What a nanobody needs on a helicase superfamily 3 domain, mutant by mutant

The target, a helicase superfamily 3 single-stranded DNA/RNA virus domain-containing protein (possibly one domain of it): MVKLLIGKKGSGKTKTMLALANEMVEDSKGSVIFINKNQRLMCDLKHKIRVVCMEDFKHITNSDEYIGFIYGIISSDHDIETVFIDSILKHADIHEDNIPEFLDRLKKISNRYDIEFVVSLSVEKERLKTIDLSQFEILN
The starting binder, a nanobody (VHH) of 116 residues: EVQLVESGGGLVQAGGSLRLFCAASGFTVSSYLIAWLRQAPGKRREWVALIMISGQTLYADSVKDRFTISRDNAKNTVSLQMNSLKPEDTAIYFCARGFTQFAKLWGQGTQVTVSS

Modelled complex:
């Protein structure tokens, strides 16, 4: 399943994403992955969580490459249970206009590999009226 | 032994209210994220609400403003107040440590049936 945490910039989404990951990881049977843009969040996550910083992979510049990267993570660890992706609209060429299609690709991966995705995105309230996210589970 | 036990389910008319309880033993509820999930016949288990260690709460869109999750540290319980119930709220309700289908610790579930 794909779960979404949505709100405007500065609404505390990253703090909530960190807390969700930290509070659930001790009860997880499988691996928990936390993907973000930069390194500043490493100190805020428990050791058991595998942190992936996209700043370390600057050559990933579009959504196809990003999906390929996710498949690479999955193929290297068959025990992945939950993948957090913080601030997805800051990653590669992912933006408000293509986010429904990108999230649908994550949903297909989720169904095929039995993985939960928890994704945060910064979207203005007016834009939410024009973006169809009805097939995803909204946490807020 | 670490355990969660749900109670408070039953039959209720549409528009009515019901309060579910999740009693924990072997651990302190305030030290963990606790969630309510539900499963209707023939459907996948879906999350309903959660309460974080900090006390912050999150709700699924379908129950927002109708359901309230709360924690009673003295009784070591988490509860779900369900108001303005609809037939589509009919399901087995589970409490869990964690908020995904992969949580390791679940209760047995309690049946909620909302008649029209």
């Amino acid at each position: 399943m794909v779960k979404l945490l949505i709100g405007k910039k500065g609404s505390g989404k990253t703090k909530t994403m960190l807390a969700l990951a930290n509070e659930m990881v001790e009860d997880s049977k499988g691996s928990v992955i936390f993907i973000n843009k930069n390194q500043r969040l490493m100190c805020d996550l428990k050791h058991k969580i595998r942190v992936v910083c996209m700043e370390d992979f600057k050559h990933i510049t579009n959504s196809d490459e990003y999906i390929g990267f996710i498949y690479g993570i999955i193929s290297s660890d068959h025990d992945i249970e939950t993948v957090f992706i913080d601030s997805i609209l800051k990653h590669a060429d992912i933006h408000e206009d293509n986010i429904p299609e990108f999230l649908d690709r994550l949903k297909k991966i989720s169904n095929r590999y039995d993985i939960e995705f928890v994704v945060s995105l910064s979207v203005e309230k007016e834009r939410l009226k024009t973006i169809d996210l009805s097939q995803f589970e909204i946490l807020n | 032994e670490v355990q969660l036990v749900e109670s408070g389910g039953g039959l209720v008319q549409a528009g009515g209210s019901l309060r579910l309880f999740c009693a924990a033993s072997g651990f302190t509820v305030s030290s963990y994220l606790i969630a309510w999930l539900r499963q209707a016949p023939g459907k996948r288990r879906e999350w309903v609400a959660l309460i974080m260690i900090s006390g912050q709460t999150l709700y699924a869109d379908s129950v927002k403003d109708r359901f309230t999750i709360s924690r009673d540290n003295a009784k070591n319980t988490v509860s779900l107040q369900m108001n303005s119930l609809k037939p589509e709220d009919t399901a087995i309700y589970f409490c869990a440590r964690g908020f995904t289908q992969f949580a390791k610790l679940w209760g047995q579930g309690t049946q909620v049936t909302v008649s029209s």

Binder numbers simply count along the chain, not by an antibody scheme. All structures and outcomes here are computed: "beneficial" or "deleterious" means a predicted shift in binding, not one seen in an experiment, and whether any of these designs really binds is unknown.

The site combines a greasy patch with a lot of negative charge. On the target, helix residues A19, L20 and M24 and strand residues F84 and V118 offer nonpolar surface, while E23, D27, E81, D114, E116 and E137 supply acids around it. In the starting model, the binder's L33, L50, M52 and L58 lie over the helix, and F99 reaches the nonpolar pocket beside it. R97 forms a salt bridge with D27, K104 sits nearby on the loop at D27 to K29, and F102 rests near D114. Each mutant below is compared with the working design at that moment.

1. M52K. This CDR2 replacement is predicted to be strongly deleterious, so the working design stays as it is. M52 lies against A19, L20 and E23 of the target helix. With lysine, the model gives no reliable placement, so there are no new contacts to read. A likely reason is that a charged side chain gives up nonpolar contact with A19 and L20, even with E23 close by.

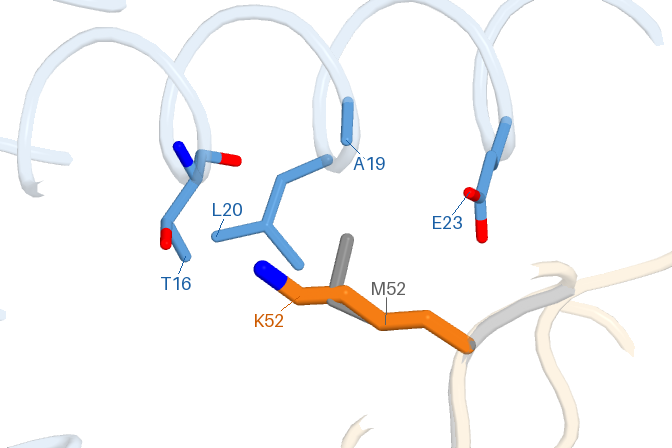
Close-up of M52K laid onto the earlier design's pose, with the old side chain gray, the new one orange and target residues T16, A19, L20 and E23 blue. Only one of the repeated predictions is pictured each time, with dashes for its possible hydrogen bonds; the description keeps to bonds found in a majority of the models.

2. R97Y. Here too the prediction is strongly deleterious, and R97 is kept. In CDR3, R97 touches D27 and forms a salt bridge with it; Y97 has no lasting contact with the target. K104 also loses its contacts with D27 and S28, including a hydrogen bond to the S28 backbone, while F99 gains contact with L139. Tyrosine has no positive charge to offer D27, which probably accounts for part of the loss.

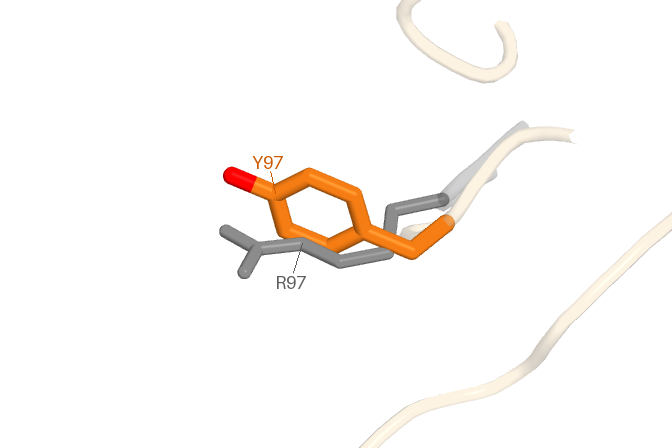
Close-up of R97Y, with the old binder laid onto the new pose and no target residue near enough to be drawn.

3. K104T. The mutant is predicted to be strongly deleterious and is not carried forward. K104, at the end of CDR3, lies along D27, S28 and K29, and its side chain hydrogen-bonds to the backbone of S28. The model finds no dependable pose for the threonine version. Threonine is shorter and uncharged, so it probably cannot replace lysine's reach or its attraction to this acidic loop.

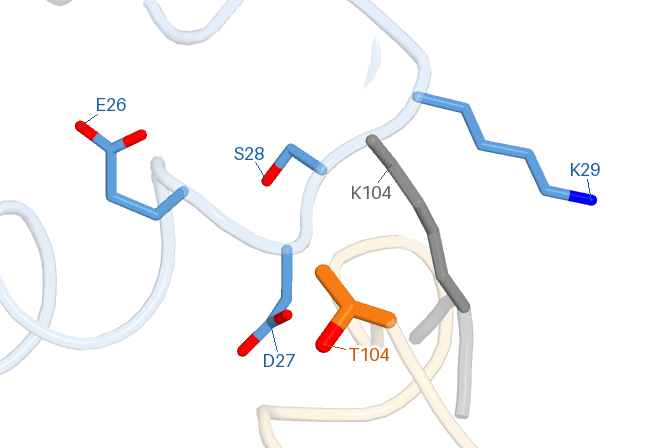
Close-up of K104T laid onto the earlier design's pose, with target residues E26, D27, S28 and K29.

4. L58W. This one is predicted to be deleterious, and leucine remains. L58, in CDR2, rests on L20. The tryptophan instead touches L5, T16, L139 and N140, but its neighbors pay: L50 loses L20, Q56 loses its hydrogen bond to T16, and F99 loses F84. The simplest inference is that the side chain is too big for this spot.

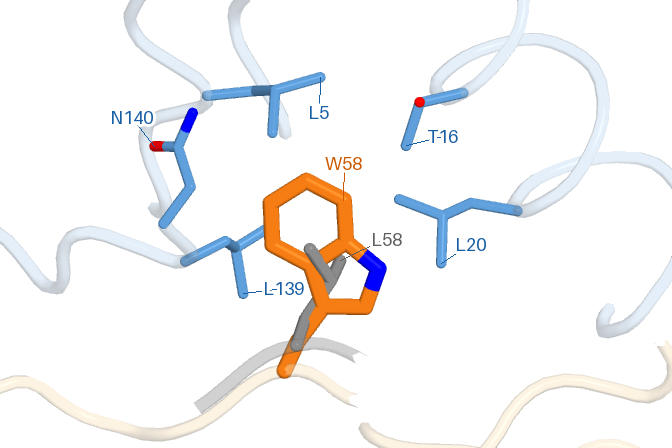
Close-up of L58W, with target residues L5, T16, L20, L139 and N140.

5. F102H. The replacement is predicted to be beneficial, and H102 joins the working design. F102, in CDR3, contacts E81, D114 and E116. Histidine keeps the first two, gives up E116, and adds a hydrogen bond from its own backbone to D114. A smaller, more polar ring plausibly suits this acidic edge better than a purely greasy one.

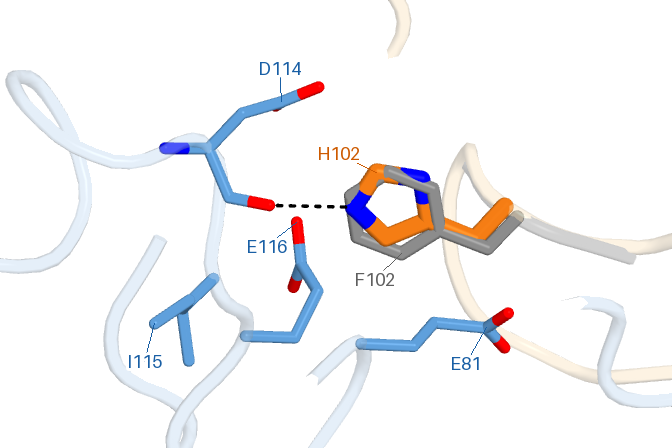
Close-up of F102H, with target residues E81, D114, I115 and E116.

6. L58I. Position 58 again, and the prediction is deleterious; L58 stays. In the current model, leucine touches both L20 and L139, whereas isoleucine keeps only L139. Elsewhere, the W47 backbone hydrogen bond to E137 and the Q56 bond to T16 disappear, although D61 gains contact with I138. Isoleucine is just as greasy as leucine, so its different branching is the likely culprit.

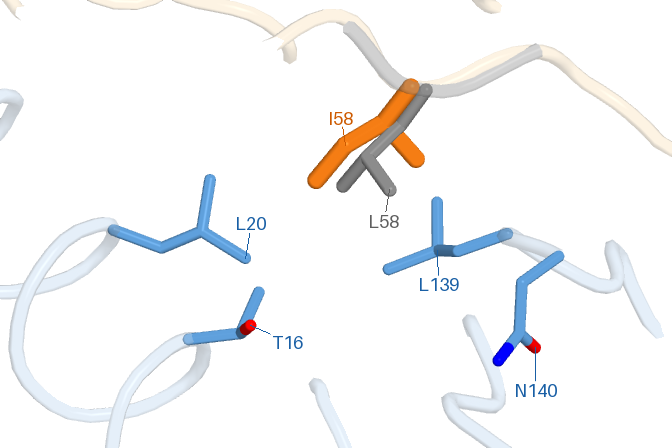
Close-up of L58I, with target residues T16, L20, L139 and N140.

7. L58N. Asparagine at the same position is predicted to be strongly deleterious, and the working design is unchanged. Leucine's contacts with L20 and L139 shrink to a light brush against L5 and L139, and a new D61 contact with I138 does not make up for it. A polar side chain is a poor match for these nonpolar neighbors.

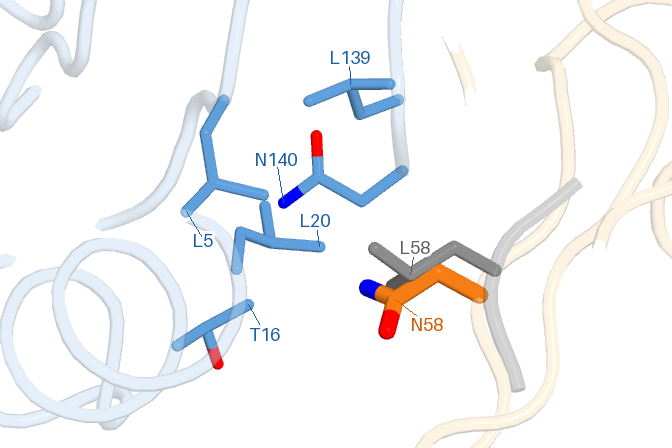
Close-up of L58N, with target residues L5, T16, L20, L139 and N140.

8. R97H. Predicted to be deleterious, this mutant is dropped. Histidine still touches D27 and hydrogen-bonds to it, but the salt bridge is gone. Q101 gains a backbone hydrogen bond to E116, without rescuing the result. Losing arginine's full positive charge opposite an acid is a reasonable partial explanation.

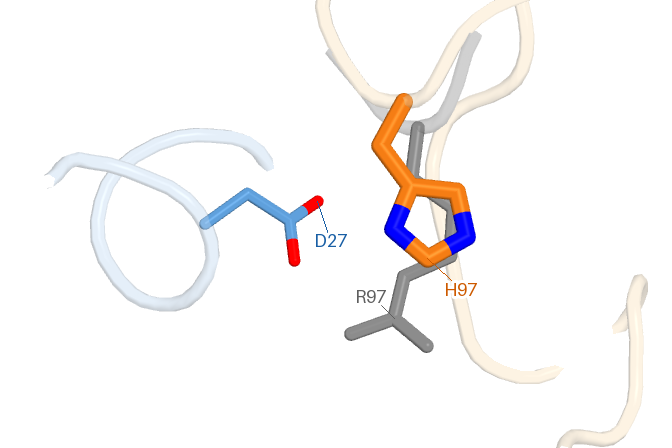
Close-up of R97H, with target residue D27.

9. Y32N. The outcome is predicted to be neutral, and the working design keeps its tyrosine. Y32, in CDR1, only grazes D27, and asparagine does the same. L58 loses its contact with L20 in this model, a change that does not show up in the outcome. A side chain with so little contact probably has little to lose.

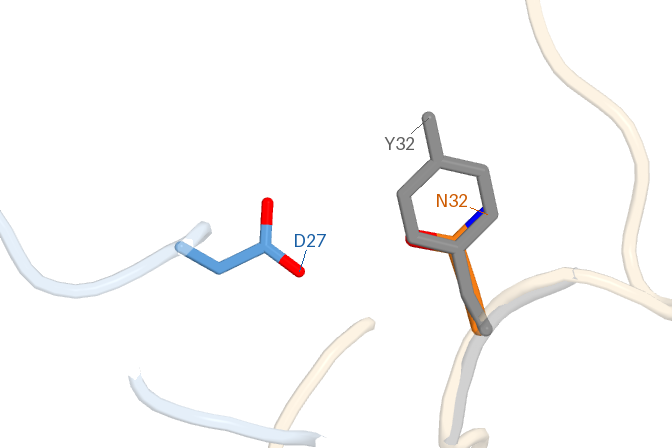
Close-up of Y32N, with target residue D27.

10. Y59L. This replacement at the edge of CDR2 is also predicted to be neutral and is not adopted. Y59 lightly touches I138, L139 and N140; leucine keeps faint contact with the last two. Around it, Y32 gains D27 and D61 gains I138, while R97 loses its packing against D27. These small shifts seem to balance out.

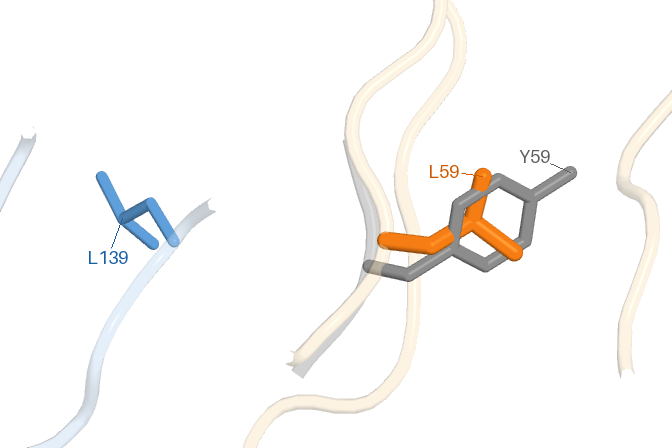
Close-up of Y59L, with target residue L139.

11. T100I. The prediction is deleterious, so T100 remains. Threonine, in CDR3, sits against E116. Isoleucine touches more of the target (M24, E81 and E116), yet the design fares worse. Two of those three neighbors are acids, and a purely greasy side chain offers them no polar partner, which may be why extra contact does not help.

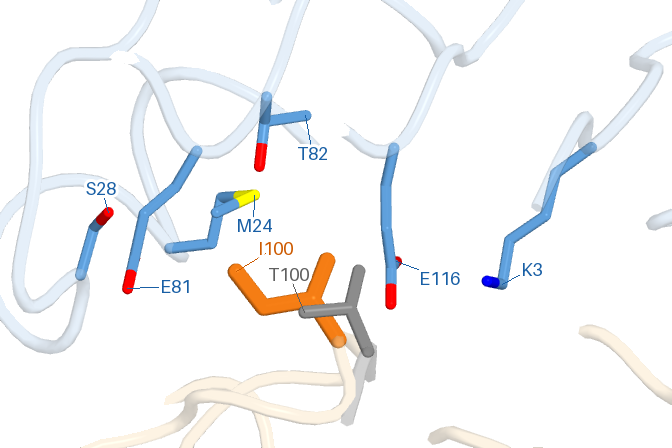
Close-up of T100I, with target residues K3, M24, S28, E81, T82 and E116.

12. L50W. This CDR2 mutant is predicted to be deleterious, and leucine is retained. L50 rests on L20; tryptophan keeps that contact and adds L139, while Y32 gains D27. In exchange, W47 loses its backbone hydrogen bond to E137 and F99 loses L20. The added bulk probably disturbs its neighbors more than it helps locally.

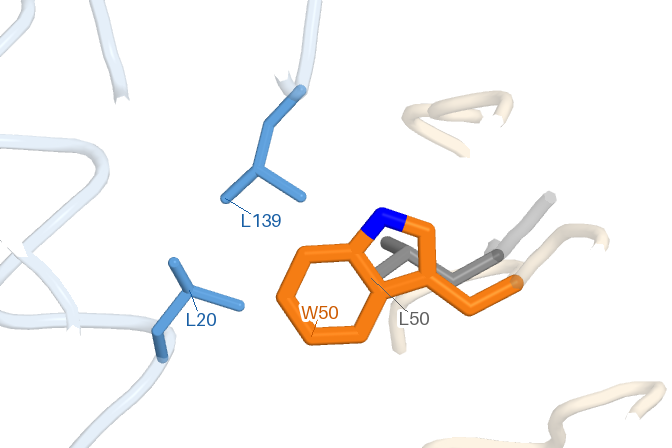
Close-up of L50W, with target residues L20 and L139.

13. L50F. Phenylalanine at position 50 is likewise predicted to be deleterious, leaving the working design as it was. F50 still sits on L20, and Y32 and W47 gain contact with D27 and E137. But L33 loses E23, L58 loses L20, and R97 loses its packing against D27. As with tryptophan, a large ring seems to cost more around it than it brings.

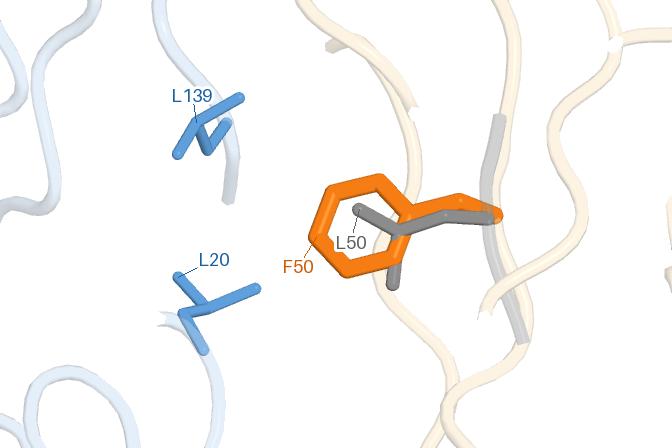
Close-up of L50F, with target residues L20 and L139.

14. F99W. The replacement is predicted to be beneficial, and W99 is carried forward. F99, in CDR3, contacts K3, L20, M24, F84 and V118; tryptophan keeps K3, M24 and V118. D61 gains a backbone hydrogen bond to E137 and a side-chain bond to the I138 backbone, though its negative charge now lies near E137. W47 loses its backbone bond to E137, and H102 loses D114. This mixed tally does not clearly explain the gain.

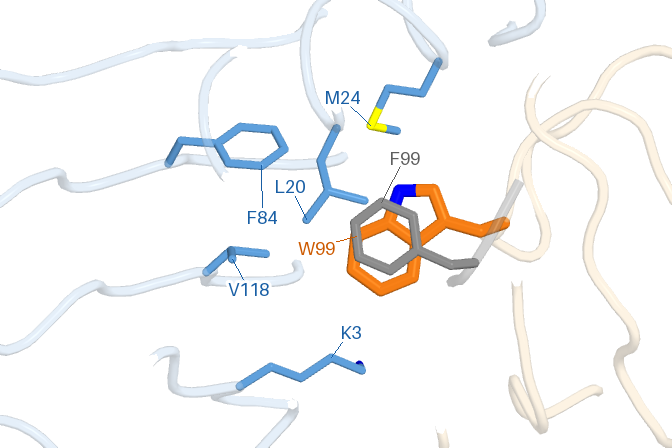
Close-up of F99W, with target residues K3, L20, M24, F84 and V118.

15. R97K. Although it preserves the charge, this mutant is predicted to be strongly deleterious, and arginine stays. K97 still touches D27 and still forms the salt bridge; the only other listed change is that D61 no longer sits close to E137, which should ease a repulsion. The contacts do not explain the drop. They do suggest that positive charge alone is not enough here.

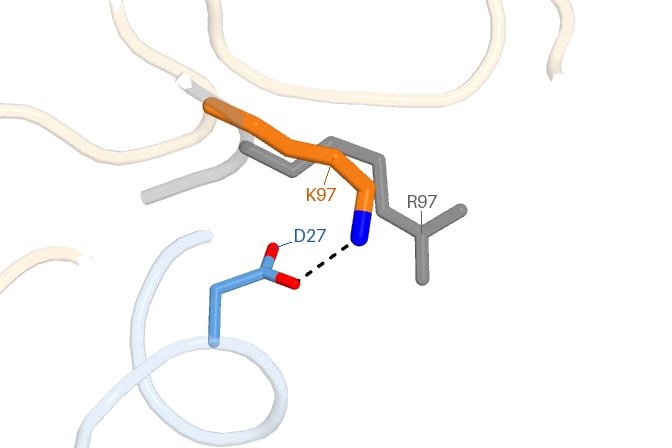
Close-up of R97K, with target residue D27.

16. M52L. This is predicted to be beneficial, and L52 enters the working design. Leucine touches the same three target residues as methionine: A19, L20 and E23. The contact list therefore cannot account for the gain, but the result agrees with a nonpolar side chain suiting this stretch of helix.

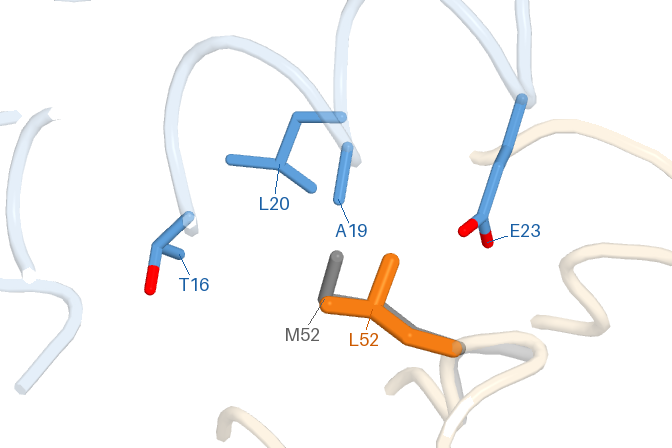
Close-up of M52L, with target residues T16, A19, L20 and E23.

17. R97N. Asparagine is predicted to be deleterious, and R97 is kept. It still touches D27 and hydrogen-bonds to it, but has no charge with which to form the salt bridge. That loss fits the result, much as it did for histidine.

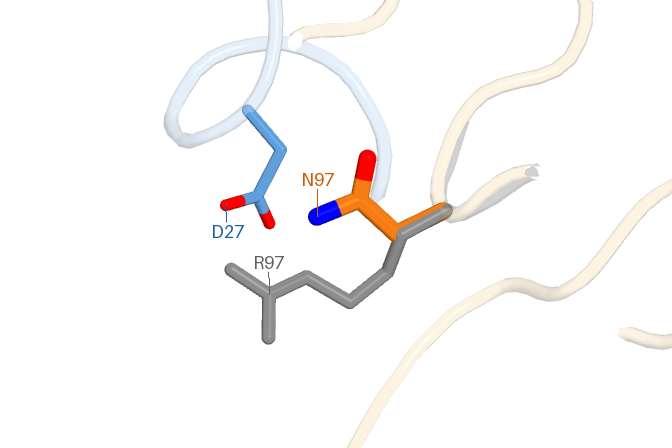
Close-up of R97N, with target residue D27.

The best design overall is the one carrying F102H, F99W and M52L, and together they are predicted to be strongly beneficial relative to the start: EVQLVESGGGLVQAGGSLRLFCAASGFTVSSYLIAWLRQAPGKRREWVALILISGQTLYADSVKDRFTISRDNAKNTVSLQMNSLKPEDTAIYFCARGWTQHAKLWGQGTQVTVSS

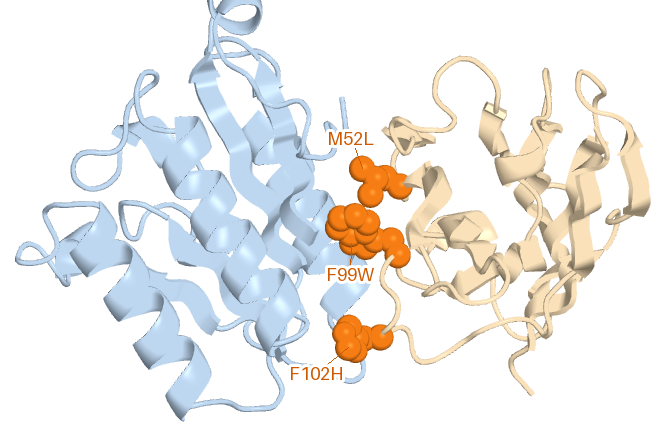
The whole final complex, with the target pale blue, the binder pale orange and the side chains that differ from the start shown as orange spheres.

So what does this target want? Over the helix around A19, L20 and E23, the predictions favor medium-sized aliphatic side chains. Leucine is the best choice tried at 50, 52 and 58: aromatic rings do worse at 50, tryptophan, isoleucine and asparagine all do worse at 58, and lysine does badly at 52. At 99, facing K3, M24 and V118, they favor a large aromatic, with tryptophan ahead of phenylalanine.

Around D27, keep the positive charges. R97 outperforms tyrosine, histidine, lysine and asparagine, though lysine's poor showing remains unexplained, and K104 outperforms threonine. Near E81, D114 and E116, somewhat polar side chains look preferable: histidine over phenylalanine at 102, threonine over isoleucine at 100. Positions 32 and 59 touch the target only lightly and tolerate the single change tried at each.

What to avoid, then, is charge or polarity over the greasy helix, oversized rings at 50 and 58, and the loss of R97 or K104 beside the acidic loop. Counting contacts is not a safe guide either: isoleucine at 100 gains some and fares worse, while leucine at 52 gains none and fares better.